Scientist: The target is a DUF4286 family protein from Porphyromonas gingivalis: MVLYNITWVTEAAVEETLIDYLRSTFIPSVVSDGSMHSPALHRIEKGAQEEGVSLALHFFADQSTDIDEYWCGPGAKHIATLIGKFGNRVMGFATTMRRIEL

The starting nanobody, numbered sequentially, is: QVQLVESGGGLVQPGGSLRLSCAASGFTVKSYFLNWYRQVPGQGLEWVTSILKNGYMLYADSVKGRFTVSRDNPKSTVSLQMNSLKPEDTGVYYCMAVKTFNFQDLHWGQGTQVTVSS

Predicted complex (target, then binder):
Amino acid sequence: MVLYNITWVTEAAVEETLIDYLRSTFIPSVVSDGSMHSPALHRIEKGAQEEGVSLALHFFADQSTDIDEYWCGPGAKHIATLIGKFGNRVMGFATTMRRIEL
Amino acid sequence: QVQLVESGGGLVQPGGSLRLSCAASGFTVKSYFLNWYRQVPGQGLEWVTSILKNGYMLYADSVKGRFTVSRDNPKSTVSLQMNSLKPEDTGVYYCMAVKTFNFQDLHWGQGTQVTVSS
């Protein structure tokens, strides 16, 4: 199983709008494409003096799924649309992870 | 800086053919995932085809067997040969380049209009 994580960073004033967009548009669109499943969204807890909002959005994919094929091909439009809507008020970066059996 | 400029769009009858071209500058085309997308009237952006960095090609089901994507690394161009065109292929066709799944490197062209009219 492969985990694809996008960490979204934004300001507090944008958080509610970003979460609403992720819930209503981004996540359903990605899942509908069929390569990613089991979405989960978490707020990353920050220290008392830290500002801004960080959200972790997870998707899972089967071991055989090529993450680059999806996100650099048919999935790229979902990222581009989000960036176009939020501009520089939202930053994101992605990592892929493979499970290590314990 | 990455720039992409599409050309070759036009009006064509159903069953006809067109060849789109995308001139790339500011990068080596084989170092990027290269895509064609289309904006269909009244609908969202639809993925059409990709060339992976290793040259492997992916096609949307709706265009398989009719469209062929290719790249010419010395000329820094990406082409889309469109055969057996249908009215539903009408739209603005965009070339897009992305280096990794890091979406900070997404680059779009300005698009070229393709109209398939009976």

Colleague: All structures and binding outcomes here are computed predictions, not measurements.

Scientist: What does N102G do in the binder's CDR3?

Colleague: It is predicted to bind more weakly than the starting design, our first reference. Neither side chain holds a steady contact, but neighbouring F101 loses its backbone hydrogen bond to target Y4. Glycine may loosen the loop.

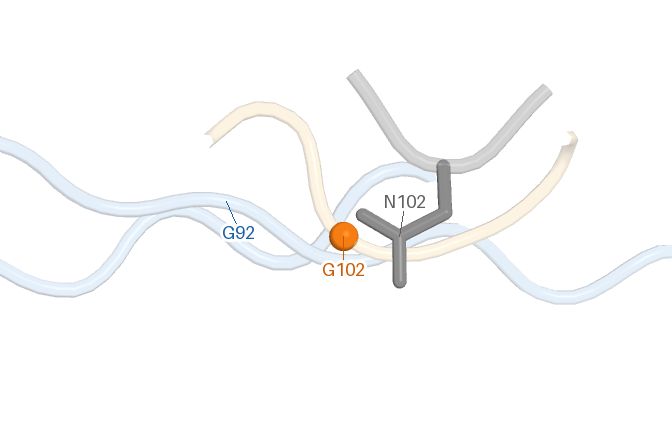
N102G near target G92, with the old side chain gray, the new one orange and the target blue. Only one of the repeated predictions is pictured each time, with dashes for its possible hydrogen bonds; the text follows the consensus of the predictions, so the two can differ.

Scientist: And N35E, in CDR1?

Colleague: Predicted binding is far weaker. N35 hydrogen-bonds to the backbone of target C72, whereas the variant finds no reliable pose. A charged glutamate cannot donate that bond, which may explain it.

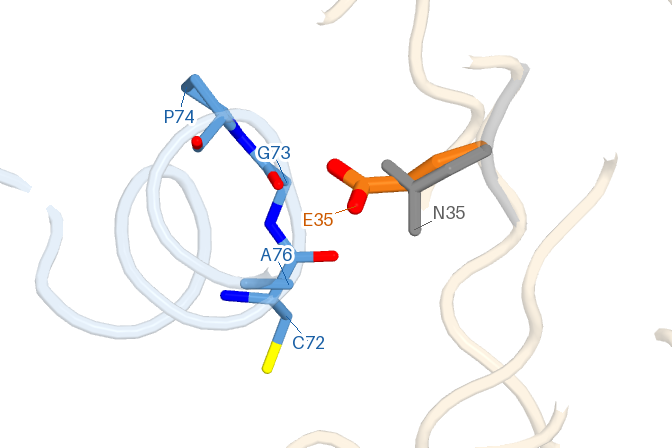
N35E laid onto the earlier pose, with target C72, G73, P74 and A76.

Scientist: How does V98F fare in CDR3?

Colleague: It is predicted to bind more weakly. Valine rests against target C72, while phenylalanine makes no lasting contact and the binder sits differently. The ring is probably too bulky.

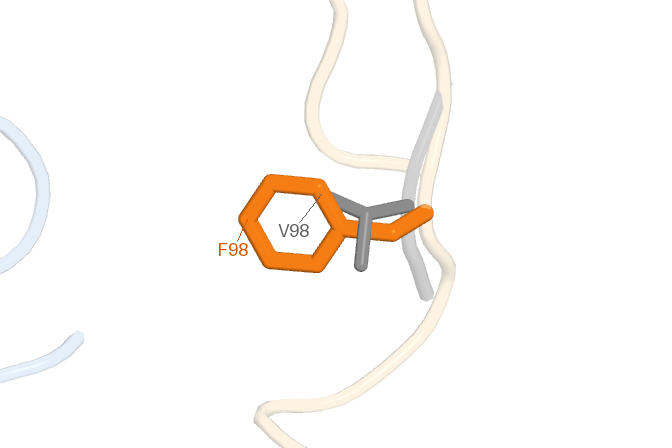
V98F, with the old binder laid onto the new pose and no target residue close enough to draw.

Scientist: What about F103Y, further along that loop?

Colleague: Weaker binding is predicted. F103 lies against target I6, W8, I79, G92 and F93. Tyrosine keeps I79 and G92 but trades the others for I83 and M91, and binder F101 loses its bond to target Y4. The hydroxyl may be unwelcome in this largely hydrophobic patch.

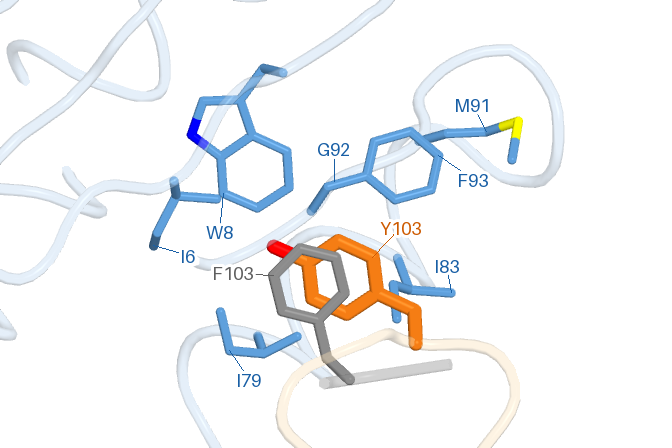
F103Y with target I6, W8, I79, I83, M91, G92 and F93.

Scientist: And L106F, also in CDR3?

Colleague: That variant is predicted to bind much more weakly. Leucine only grazes target A76 and A80, yet phenylalanine leaves no convincing pose. Perhaps a rigid ring cannot fit beside that helix.

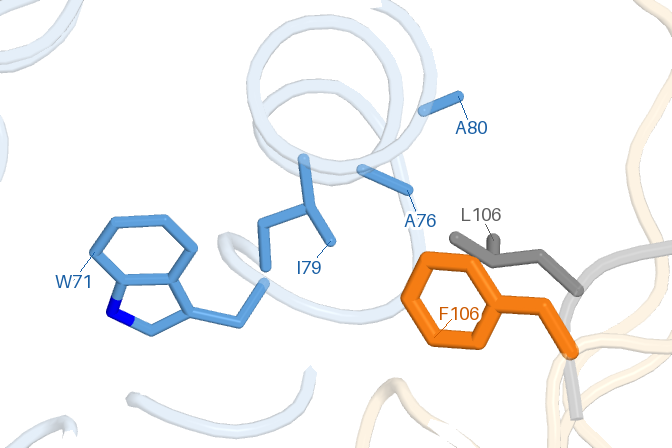
L106F with target W71, A76, I79 and A80.

Scientist: What happens with L52K in CDR2?

Colleague: It is predicted to bind more tightly and becomes the reference. Leucine merely leans on target E69. Lysine keeps that contact and adds salt bridges to D66 and E69, so its charge seems to suit this acidic stretch. Binder T100 also settles against target D68 and C72, though F101 lets go of Y4 and T96.

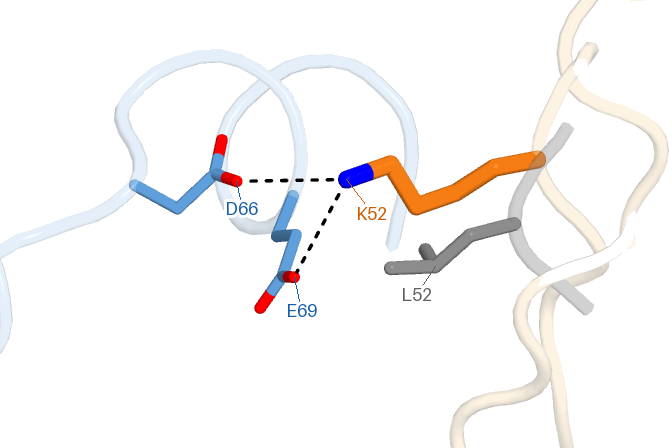
L52K with target D66 and E69.

Scientist: With K52 in place, what does T100I do in CDR3?

Colleague: Predicted binding is about the same, so the reference stays. Both side chains touch target D68 and C72, suggesting that their similar branched shape matters more than the hydroxyl in this pose.

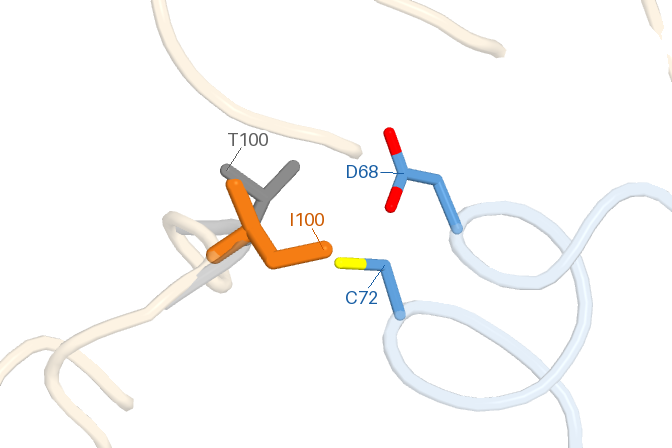
T100I with target D68 and C72.

Scientist: And V98E?

Colleague: It is predicted to bind far more weakly. Valine's contact with target C72 gives way to an uncertain pose. Burying a charge is probably costly here, and together with V98F this points to a small, nonpolar side chain.

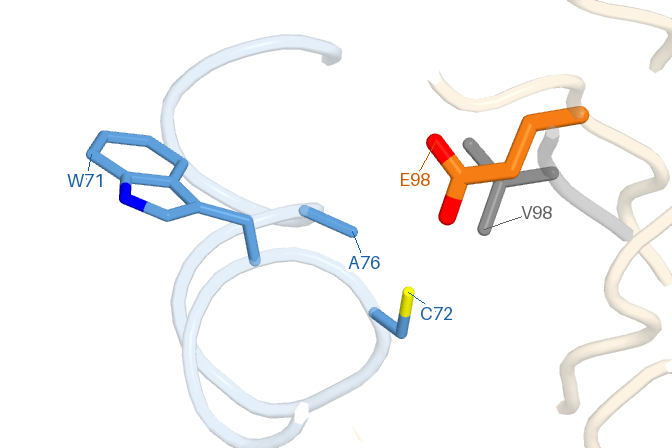
V98E with target W71, C72 and A76.

Scientist: How about F33L in CDR1?

Colleague: The prediction is much weaker binding. F33 covers target D68 and C72, and with leucine no dependable pose emerges. The broad, flat ring may help seat the binder on this helix.

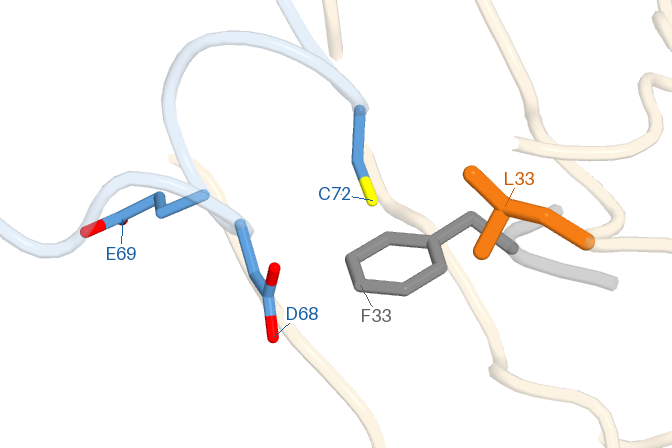
F33L with target D68, E69 and C72.

Scientist: What comes of F103L?

Colleague: This change is predicted to bind more tightly, and it joins K52 in the reference. Leucine keeps the ring's contacts with target I6, W8, I79, G92 and A94 and adds a backbone-to-backbone hydrogen bond with G92. Binder Q104 also bonds to the G92 backbone, N102 meets target F93, and binder M96 reaches target A76. A smaller hydrophobic side chain may let the loop approach the strand more closely.

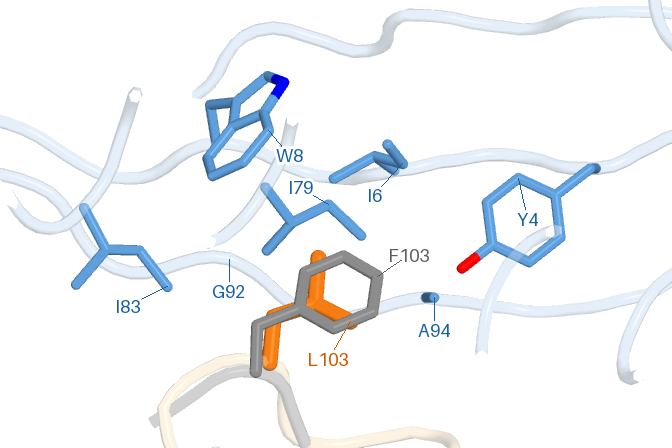
F103L with target Y4, I6, W8, I79, I83, G92 and A94.

Scientist: And S50I, in CDR2?

Colleague: It is predicted to bind much more weakly. Serine brushes target C72 and G73, and isoleucine adds only a faint touch on E69. Meanwhile binder M96 and N102 lose their new contacts, and F101 loses a backbone bond with target A94. The extra bulk may nudge the binder out of position.

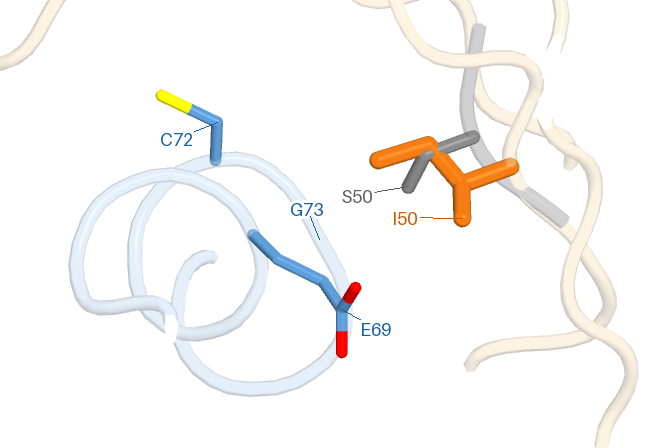
S50I with target E69, C72 and G73.

Scientist: What does N102G do on this reference?

Colleague: Again, binding is predicted to be weaker. Asparagine now rests on target F93, whereas glycine only skims G92. Binder Q104 gains a bond to the backbone of target V90, which apparently does not compensate.

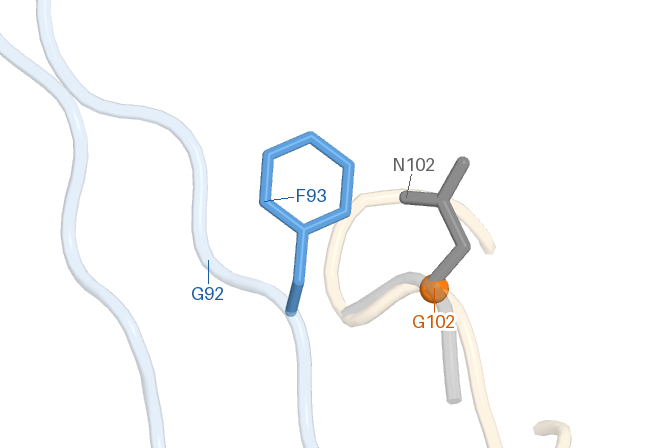
N102G with target G92 and F93.

Scientist: And the pair N102G/Q104I?

Colleague: Together they are predicted to bind more tightly, and both enter the reference. G102 gives up target F93 for a backbone bond with A94. Glutamine touched target M91 and bonded to the G92 backbone; I104 lies against I79, G92 and A94 and pairs its backbone with G92. Elsewhere, binder K52 moves from target D66 and E69 to D68, V98 meets A76, and T100 bonds to Y4.

Since glycine alone is unfavorable, isoleucine makes the difference on that background, probably by filling the hydrophobic patch. Whether it needs the glycine is untested.

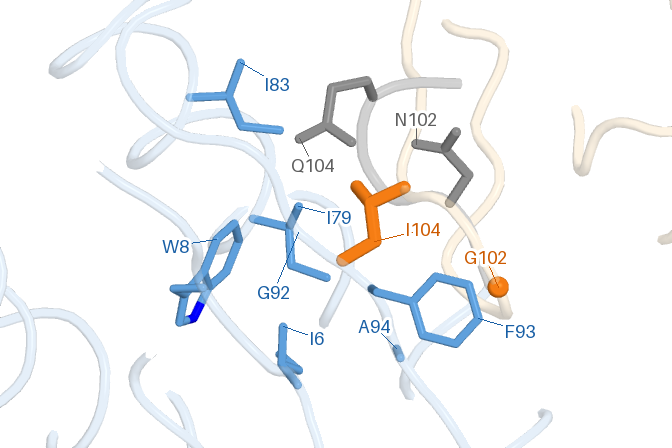
N102G/Q104I with target I6, W8, I79, I83, G92, F93 and A94.

Scientist: How does F33L fare now?

Colleague: Far weaker binding is predicted once more. Leucine still touches target C72, as the ring does, but binder N35 and Y37 lose hydrogen bonds to C72 and G73, and W47 leaves target P74. The ring seems to position its neighbours on the helix.

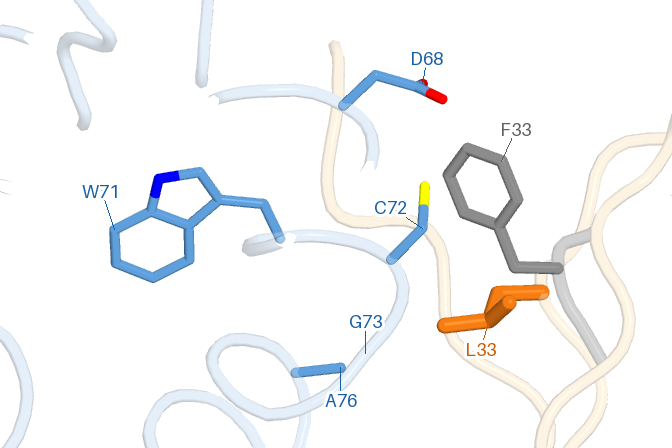
F33L with target D68, W71, C72, G73 and A76.

Scientist: What about K52L/V98I?

Colleague: The pair is predicted to bind much more weakly. Position 52 trades its salt bridge with target D68 for simple contact with E69, while I98 touches A76 just as valine does. Binder T100 also loses its bond to the target W71 backbone. The missing charge is a plausible cause, but this step cannot separate the two changes.

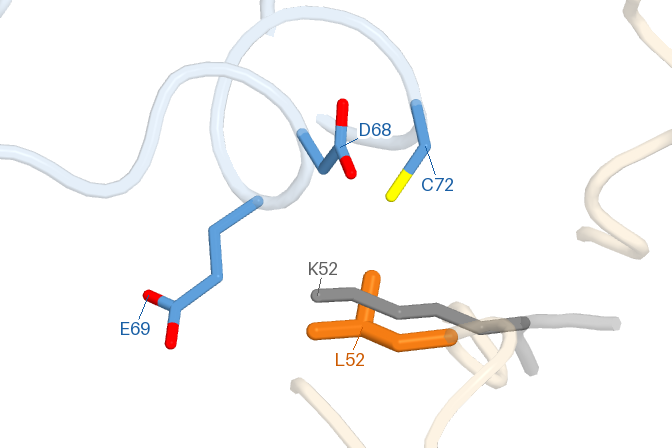
The K52L change with target D68, E69 and C72.

Scientist: And G102W/L103I?

Colleague: Predicted binding weakens sharply. Tryptophan rests on target F93 without glycine's backbone bond to A94. Position 103, whose leucine now sits on target M91, turns to I6, I79 and A94. Binder T100 also loses its bond to target Y4. The loop appears to rearrange, and either change could be responsible.

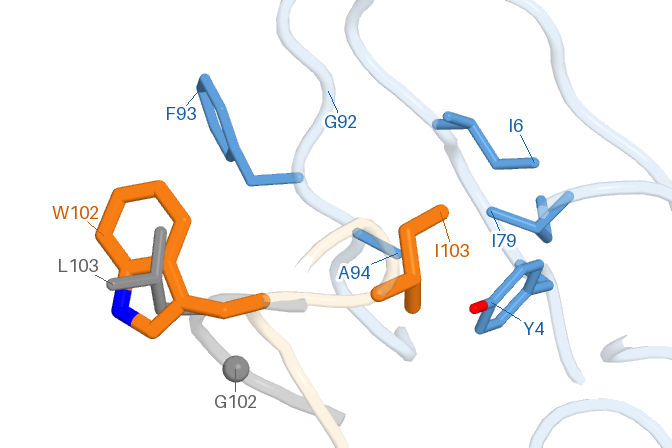
G102W/L103I, with the old binder laid onto the new pose, near target Y4, I6, I79, G92, F93 and A94.

Scientist: What does K52L do alone?

Colleague: It is predicted to bind far more weakly, so this change suffices without V98I. Leucine touches target C72 but cannot replace the salt bridge to D68, and binder L103 slips off target M91. This supports a positive charge at 52.

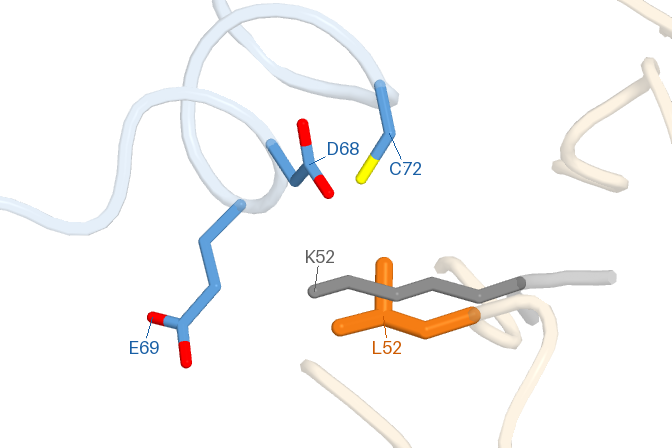
K52L with target D68, E69 and C72.

Scientist: How about T100W/G102M?

Colleague: Much weaker binding is predicted. In the reference, T100 hydrogen-bonds to target Y4 and W71 and nestles against W71, A76 and I79. Tryptophan loses both bonds and lies against Y4, C72, A94 and T95 instead. M102 keeps the backbone bond with A94 and adds contact with T95. The lost bonds may matter, though neither change is tested alone.

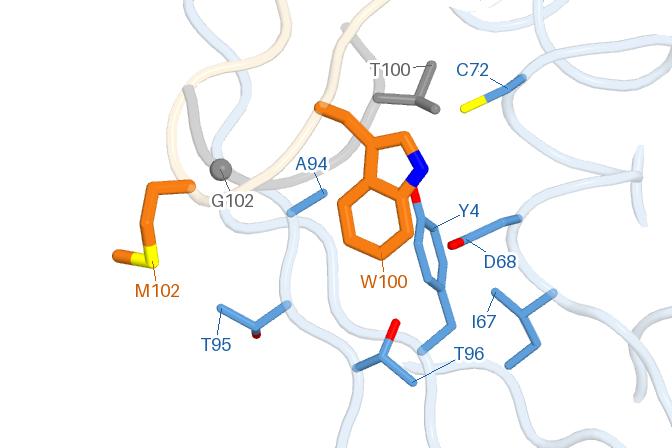
T100W/G102M with target Y4, I67, D68, C72, A94, T95 and T96.

Scientist: And I104L?

Colleague: It is predicted to bind more weakly. Leucine keeps target I79 and the G92 backbone bond but exchanges A94 for W8. Binder T100 loses its bond to target W71, V98 leaves A76, and K52 returns to D66 and E69. Isoleucine's branching near the backbone favors an extended strand and may hold the loop better.

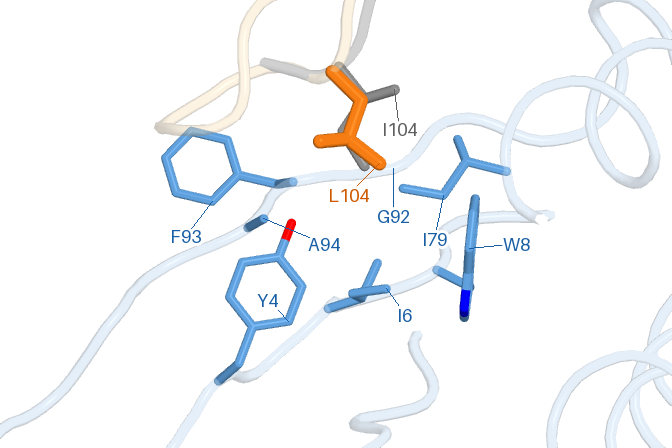
I104L with target Y4, I6, W8, I79, G92, F93 and A94.

Scientist: Which design comes out best overall?

Colleague: The one carrying L52K/N102G/F103L/Q104I. It is predicted to bind far more tightly than the start, with a confidently modelled interface: QVQLVESGGGLVQPGGSLRLSCAASGFTVKSYFLNWYRQVPGQGLEWVTSIKKNGYMLYADSVKGRFTVSRDNPKSTVSLQMNSLKPEDTGVYYCMAVKTFGLIDLHWGQGTQVTVSS

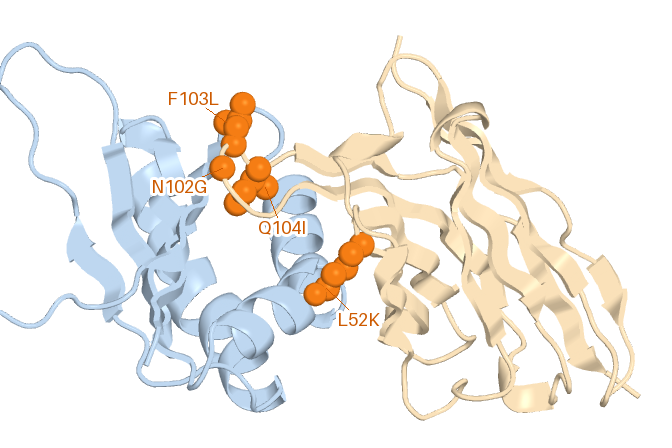
The final complex, with the target pale blue, the binder pale orange and the changed side chains as orange spheres.

Scientist: So what does this target want from a binder?

Colleague: Along the target's helices, the predictions favor a positive charge at binder position 52 facing D66, D68 and E69, an aromatic ring at 33 over C72, and neutral N35 bonding to the C72 backbone. Framework residues Y37, L45, W47 and W108 add contacts from target G73 to A80, though they are never varied.

At the target's strands, the predictions favor a CDR3 that pairs its backbone with G92 and A94, with leucine at 103 and isoleucine at 104 for hydrophobic contact. Glycine at 102 is favored only alongside I104, while small T100 links target Y4 and W71. They disfavor glutamate at binder positions 35 and 98, tyrosine at 103, leucine at 33, 52 or 104, and added bulk at 50, 98 or 106.